# Side-chain substitutions in a minibinder against a Paenibacillus protein

The target is a cyclic nucleotide-binding domain-containing protein from Paenibacillus.

Target sequence: MTHRWEAIFTKLQQISPIPEEEEQAFKRLVVYKSIAKNSHFIQEGEQADSIGICVSGLFRLYYTTPDGVEFNKSFCAKNDFIAAYSSLLENVPAYFSIQALMDSELMIIPFKDFQSLYDRHICWERLGRALIEQLYVKKRKVRARAAFSVR

Starting binder: NEALDKIMEMMKLNMKLNALFQQLLLMAKKNGGKLSKDDIKRFKKVFDSAMERLVKAYEAVQKLEEEAEEEDQ

A model of the two together, with the target as the first chain:
């Protein structure tokens, strides 16, 4: 448990330097949750309210067509952030599902609690900005591949 | 780490398979047709097999990492 926190926090430190006092504030807001294989962090159509970080295990992000066909959009592995960002940011139902592909463990923080950190220290705004930029780059890669394949 | 690189390659291949299937669906609709239920089942079988291989490979890598961490304790 302690080593899992250290690994995740080291990754966050590489994105945005975080003072010890802020580390403790973040640590007090997160909760650990086990998710069984095939269970969902969020299902398509639900309103997201939390951000997760994968402590162990593997997740997929997928959507379902009207014909019932599932398409995998991406995967989230150990130390990745797990979130339906469009649902959190736009206050709309999630457009895709996030499902555990094996027994998994998450660190979860309510999105409102994460946002409250912005008022504490600039490191959280830097972290939030970096994560959004990462999402933008990831979204462009998916769009570019789809456009290339459709031709 | 070579094992992690292979996991990343398997993830990329899974995404490529999804993109190809989406392309086939679009081409079928463009020509006024549909993929048959049998064709959809065949593609699903391919995708499920590729995903099962990915999950098994990832589980093996995760177990090795967990064992290494315990030994370093």
């Amino acid at each position: 448990m302690t080593h899992r926190w250290e690994a995740i926090f080291t990754k966050l430190q590489q994105i945005s330097p975080i003072p010890e006092e802020e580390e403790q504030a973040f640590k007090r807001l997160v909760v650990y949750k086990s998710i069984a294989k095939n269970s969902h962090f969020i299902q398509e159509g639900e309103q997201a309210d939390s951000i997760g970080i994968c402590v162990s295990g593997l997740f997929r992000l997928y959507y379902t067509t009207p014909d019932g066909v599932e398409f995998n959009k991406s995967f989230c592995a150990k130390n990745d952030f797990i979130a339906a960002y469009s649902s959190l940011l736009e206050n709309v139902p999630a457009y895709f599902s996030i499902q555990a592909l094996m027994d998994s463990e998450l660190m979860i923080i309510p999105f409102k609690d994460f946002q409250s950190l912005y008022d504490r220290h600039i490191c959280w705004e830097r972290l939030g900005r970096a994560l959004i930029e990462q999402l933008y780059v990831k979204k462009r890669k998916v769009r570019a591949r789809a456009a290339f394949s459709v031709r | 780490n070579e094992a992690l690189d292979k996991i990343m390659e398997m993830m990329k291949l899974n995404m490529k398979l999804n993109a190809l299937f989406q392309q086939l669906l679009l081409m079928a609709k463009k020509n006024g047709g549909k993929l048959s239920k049998d064709d959809i089942k065949r593609f699903k079988k391919v995708f499920d097999s590729a995903m099962e291989r990915l999950v098994k490979a990832y589980e093996a890598v995760q177990k090795l990492e967990e064992e290494a961490e315990e030994e370093d304790q």

All structures and binding outcomes here come from computational prediction, not from measurement.

## Y to H at position 58

Each variant is compared with the parent, the best design so far. Binder Y58, in helix 2, rests against target G57, L58, A77 and M102 and hydrogen-bonds to the backbone of G57 and K78. The histidine variant is predicted to lose much of its affinity. No reliable pose emerges, perhaps because the smaller, more polar ring cannot fill the site.

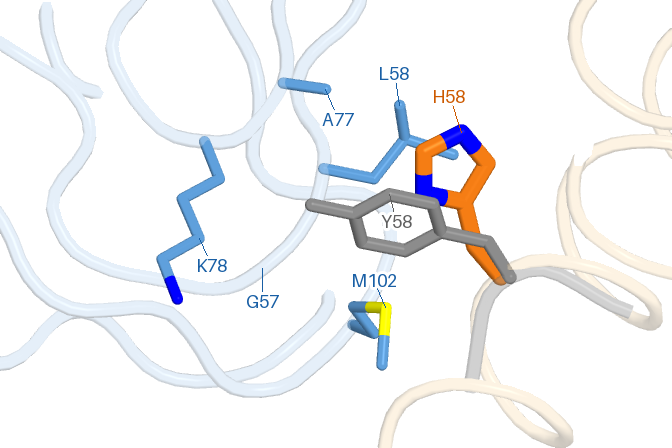
Y to H at 58 near target G57, L58, A77, K78 and M102, with the old side chain gray, the new one orange and target residues blue. In every panel, a dashed line is a polar contact in that particular model; a bond that most other predictions lack is treated as absent in the text.

## Y to F at position 58

This substitution removes only the hydroxyl of the same tyrosine. Compared with the parent, the variant shows a loss of predicted affinity. The ring keeps its neighbors, but the hydrogen bonds vanish, suggesting that the hydroxyl helps anchor it. The pose also shifts, gaining contacts with target V69 and N72 and losing some with S74 and F75.

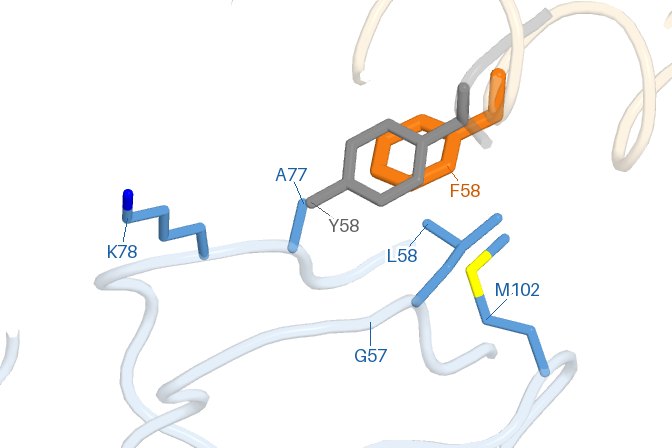
Y to F at 58, with target G57, L58, A77, K78 and M102.

## E to V at position 59

Binder E59, in helix 2, lies against target M102. Here the predicted binding is far worse, with no dependable placement. Valine is shorter and less favorable in helices, and either property could matter.

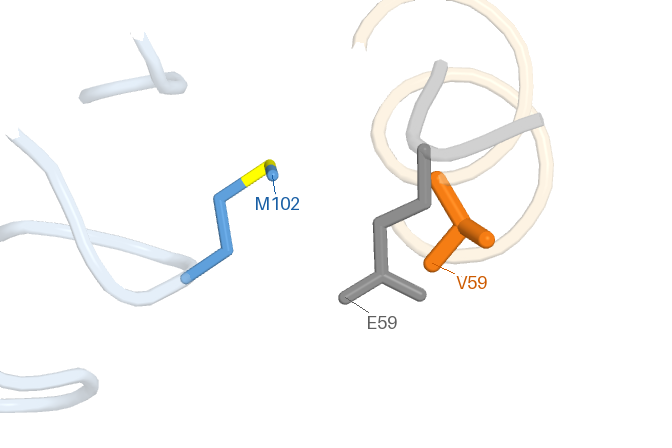
E to V at 59, overlaid on the parent's pose near target M102.

## N to T at position 18

Binder N18, in helix 1, touches target F71 and N72 and hydrogen-bonds to the N72 backbone. The threonine variant looks like a much worse binder in the prediction, and its pose is uncertain. Threonine probably cannot reproduce the amide's bond.

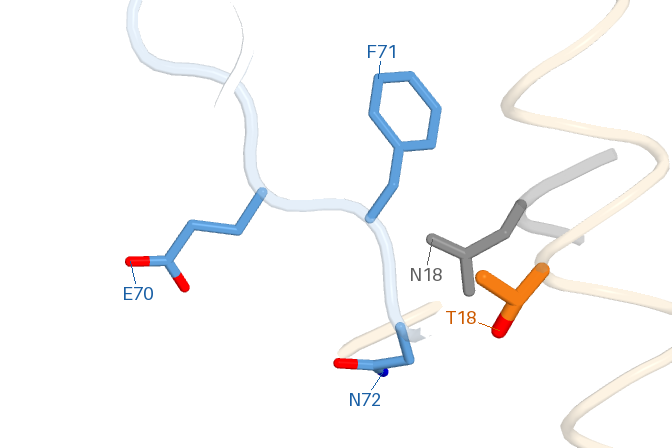
N to T at 18, with target E70, F71 and N72.

## Q to N at position 62

Binder Q62, in helix 2, hydrogen-bonds to the backbone of target G57. The asparagine variant is expected to lose substantial affinity and has no convincing pose. The amide survives on a shorter side chain, so reach may be the problem.

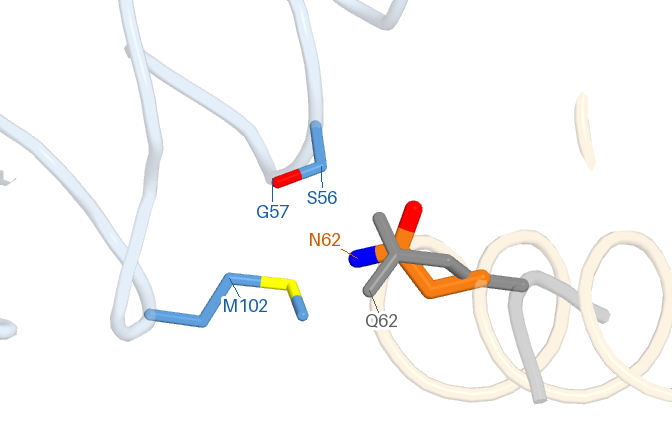
Q to N at 62, overlaid on the parent's pose near target S56, G57 and M102.

## Q to S at position 73

Q73 ends the binder and makes no lasting target contact. Relative to the parent, computed affinity is about unchanged. Serine is equally unengaged, as suits a loose terminus, and the parent stays.

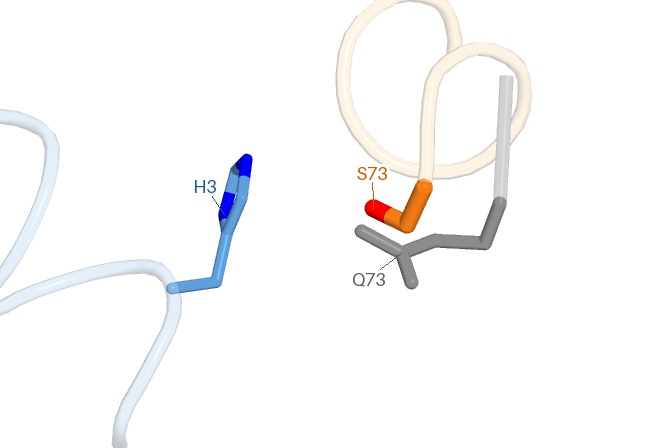
Q to S at 73 near target H3, with the parent overlaid on the variant's pose.

## F to K at position 21

Binder F21, in helix 1, sits against target V69 and F71. This variant is predicted to bind better and becomes the parent. Lysine keeps the F71 contact, plausibly through its hydrocarbon stem, and the pose shifts. Binder M10, L24 and I40 now meet target F148, F71 and V69, respectively, while M11 leaves F75, M15 leaves S74 and N18 leaves F71. The benefit may come from this rearrangement more than from the charge.

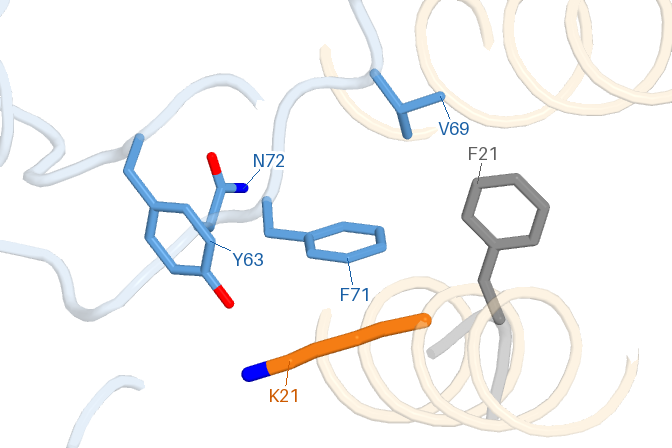
F to K at 21, with target Y63, V69, F71 and N72.

## Y to D at position 58

In the new parent, binder Y58 keeps its packing and its hydrogen bond to target G57. The aspartate variant looks far weaker in the model, which cannot place it reliably. A short, charged group probably suits this largely nonpolar site poorly.

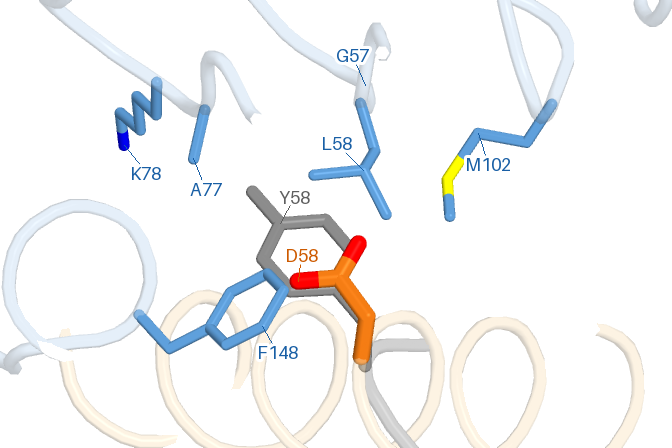
Y to D at 58, overlaid on the parent's pose near target G57, L58, A77, K78, M102 and F148.

## Y to K at position 58

Lysine now replaces that tyrosine beside target G57, L58, A77 and M102. The variant is predicted to lose much of its affinity, again without a trustworthy pose. With either charge disfavored and phenylalanine falling short, the site appears to need both ring and hydroxyl.

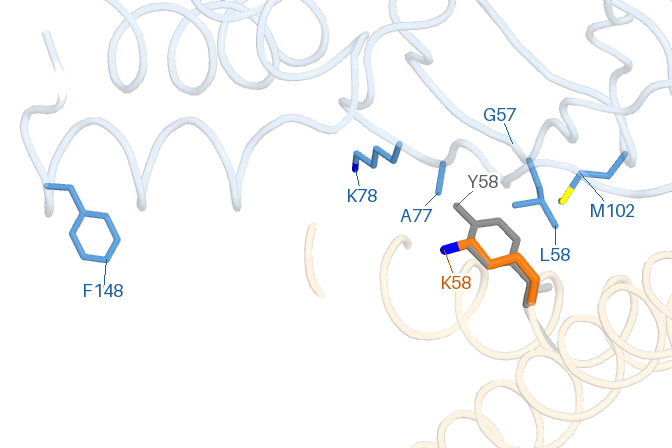
Y to K at 58, with target G57, L58, A77, K78, M102 and F148.

## M to L at position 10

Binder M10, in helix 1, contacts target F148. Against the parent, the leucine variant shows lower modelled affinity. L10 makes no steady contact, and binder L54 also loses F148. Methionine's longer, flexible chain may reach the ring more easily.

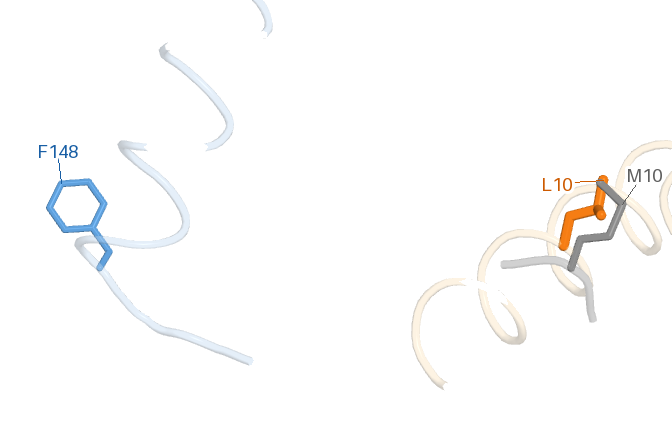
M to L at 10, with target F148.

## E to R at position 65

Binder E65, in helix 2, only grazes target V150. Predicted binding comes out about the same, so the parent stays. Arginine lies against V150 and hydrogen-bonds to the target S149 backbone, but binder E69 loses its salt bridge with target K78. The gain and loss may cancel.

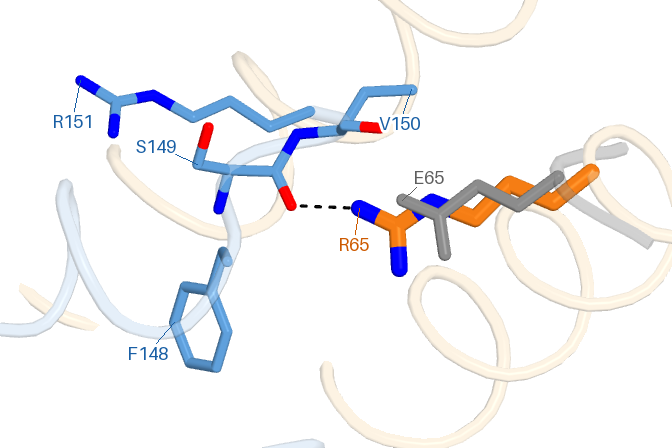
E to R at 65, with target F148, S149, V150 and R151.

## F to Y at position 47

Binder F47, in helix 2, leans on target N72. The tyrosine variant looks like a far poorer binder in the prediction, with no settled pose. The hydroxyl may lack room or a bonding partner.

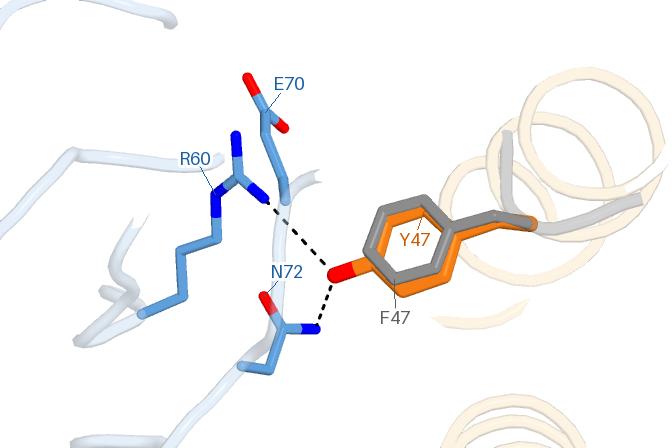
F to Y at 47, with target R60, E70 and N72.

## N to Y at position 14

Binder N14, in helix 1, just brushes target F75. The variant is expected to suffer a large drop in affinity. It adopts a different pose in which Y14 has no stable target contact, so the bulky ring may be incompatible with the parent's arrangement.

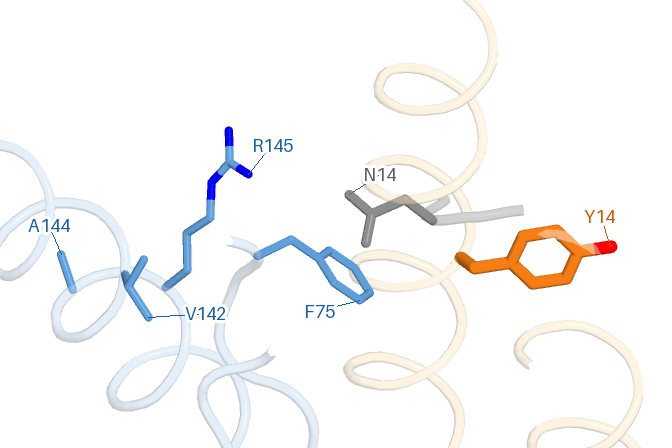
N to Y at 14, with target F75, V142, A144 and R145.

## F to Y at position 43

Binder F43, in helix 2, has no persistent target contact in the parent. By comparison, the tyrosine variant shows a gain in predicted affinity and becomes the parent. Y43 nestles against target V69 and F71 and hydrogen-bonds to the E70 backbone. Here the hydroxyl finds a partner, which probably holds the ring against the strand.

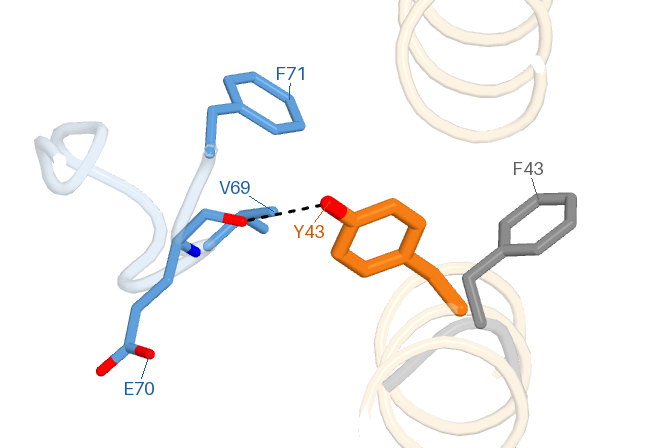
F to Y at 43, with target V69, E70 and F71.

## M to E at position 15

Binder M15, in helix 1, no longer holds a steady target contact. The variant is computed to bind about as well, and the parent stays. Glutamate also remains clear of the target, which likely explains why its charge is tolerated.

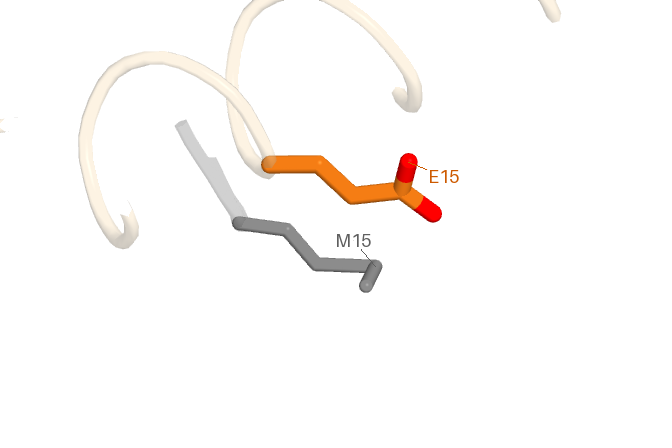
M to E at 15, with no target residue near enough to draw.

## A to E at position 68

Binder A68, in helix 2, makes no regular target contact. The variant looks neither better nor worse in the prediction and is not carried forward. E68 stays unengaged, although binder Q62 regains its hydrogen bond to target G57, which the parent lacks.

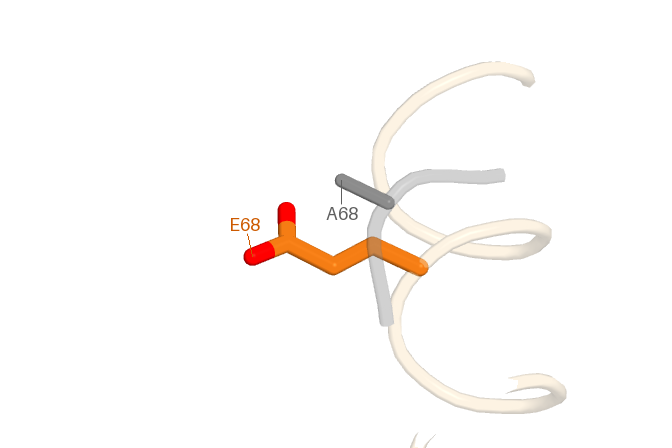
A to E at 68, with no target residue in range.

## M to L at position 51

Binder M51, in helix 2, packs between target F75 and L101. The leucine variant is predicted to lose affinity. It keeps these partners and adds target R60, so the contacts alone do not explain the loss. Its branched shape may fit less well.

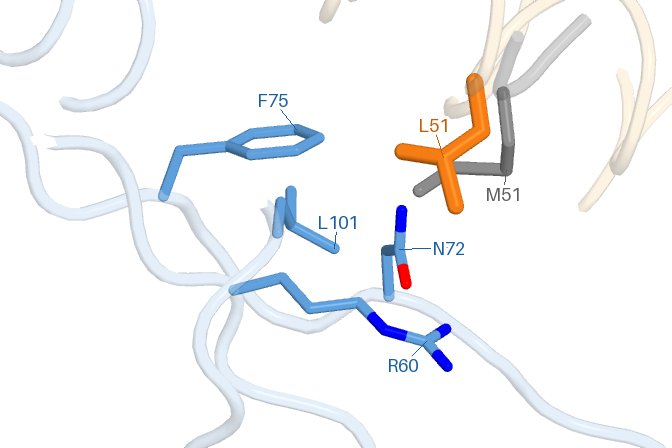
M to L at 51, with target R60, N72, F75 and L101.

## L to A at position 20

Binder L20, in helix 1, has no sustained target contact. Compared with the parent, the alanine variant shows higher predicted affinity and is kept. A20 is also unengaged, but binder L35 now meets target D67, and Q62 recovers its bond to G57. The effect seems indirect, perhaps a resettling of the helices. That bond also returns with glutamate at 68, so it is unlikely to be the whole explanation.

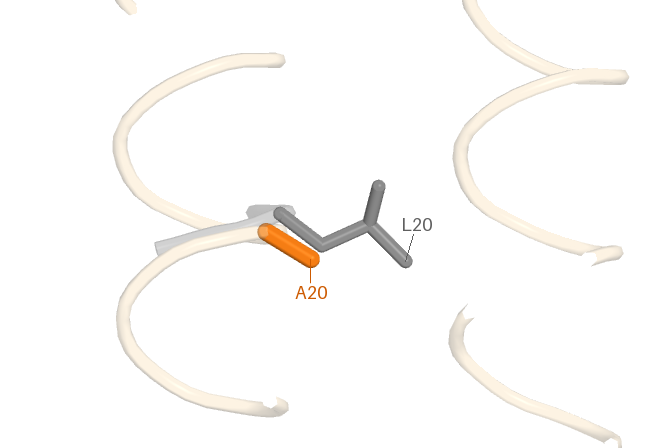
L to A at 20, with no target residue close enough to show.

## The resulting design

The best design carries F to K at 21, F to Y at 43 and L to A at 20. It is predicted to bind far better than the starting binder, with a confidently modelled interface.

Final binder: NEALDKIMEMMKLNMKLNAAKQQLLLMAKKNGGKLSKDDIKRYKKVFDSAMERLVKAYEAVQKLEEEAEEEDQ

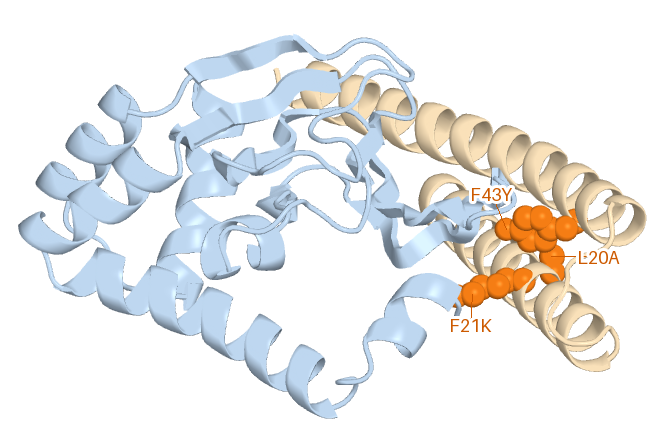
The final complex, with the target pale blue, the binder pale orange and the substituted side chains as orange spheres.

## What this target wants from a binder

Along the target strand from V69 to N72, the predictions favor nonpolar packing from binder L24, L25, I40, F47 and the stem of K21, with Y43 also bonding to the backbone. Nearby, binder L35 meets target D67. Target F75 and L101 take hydrophobic side chains from binder M51, L54 and V55, with methionine preferred to leucine at 51.

Around target G57 and M102, the predictions favor tyrosine at binder 58, glutamate over valine at 59 and the longer amide, glutamine, at 62. Binder E69 adds a salt bridge to target K78.

They disfavor charge or histidine at binder 58, tyrosine at 14 or 47, threonine at 18 and leucine at 10. Positions 15, 68 and 73 tolerate the polar substitutions tried, while the preference for alanine over leucine at 20 suggests that residues outside the interface can still matter.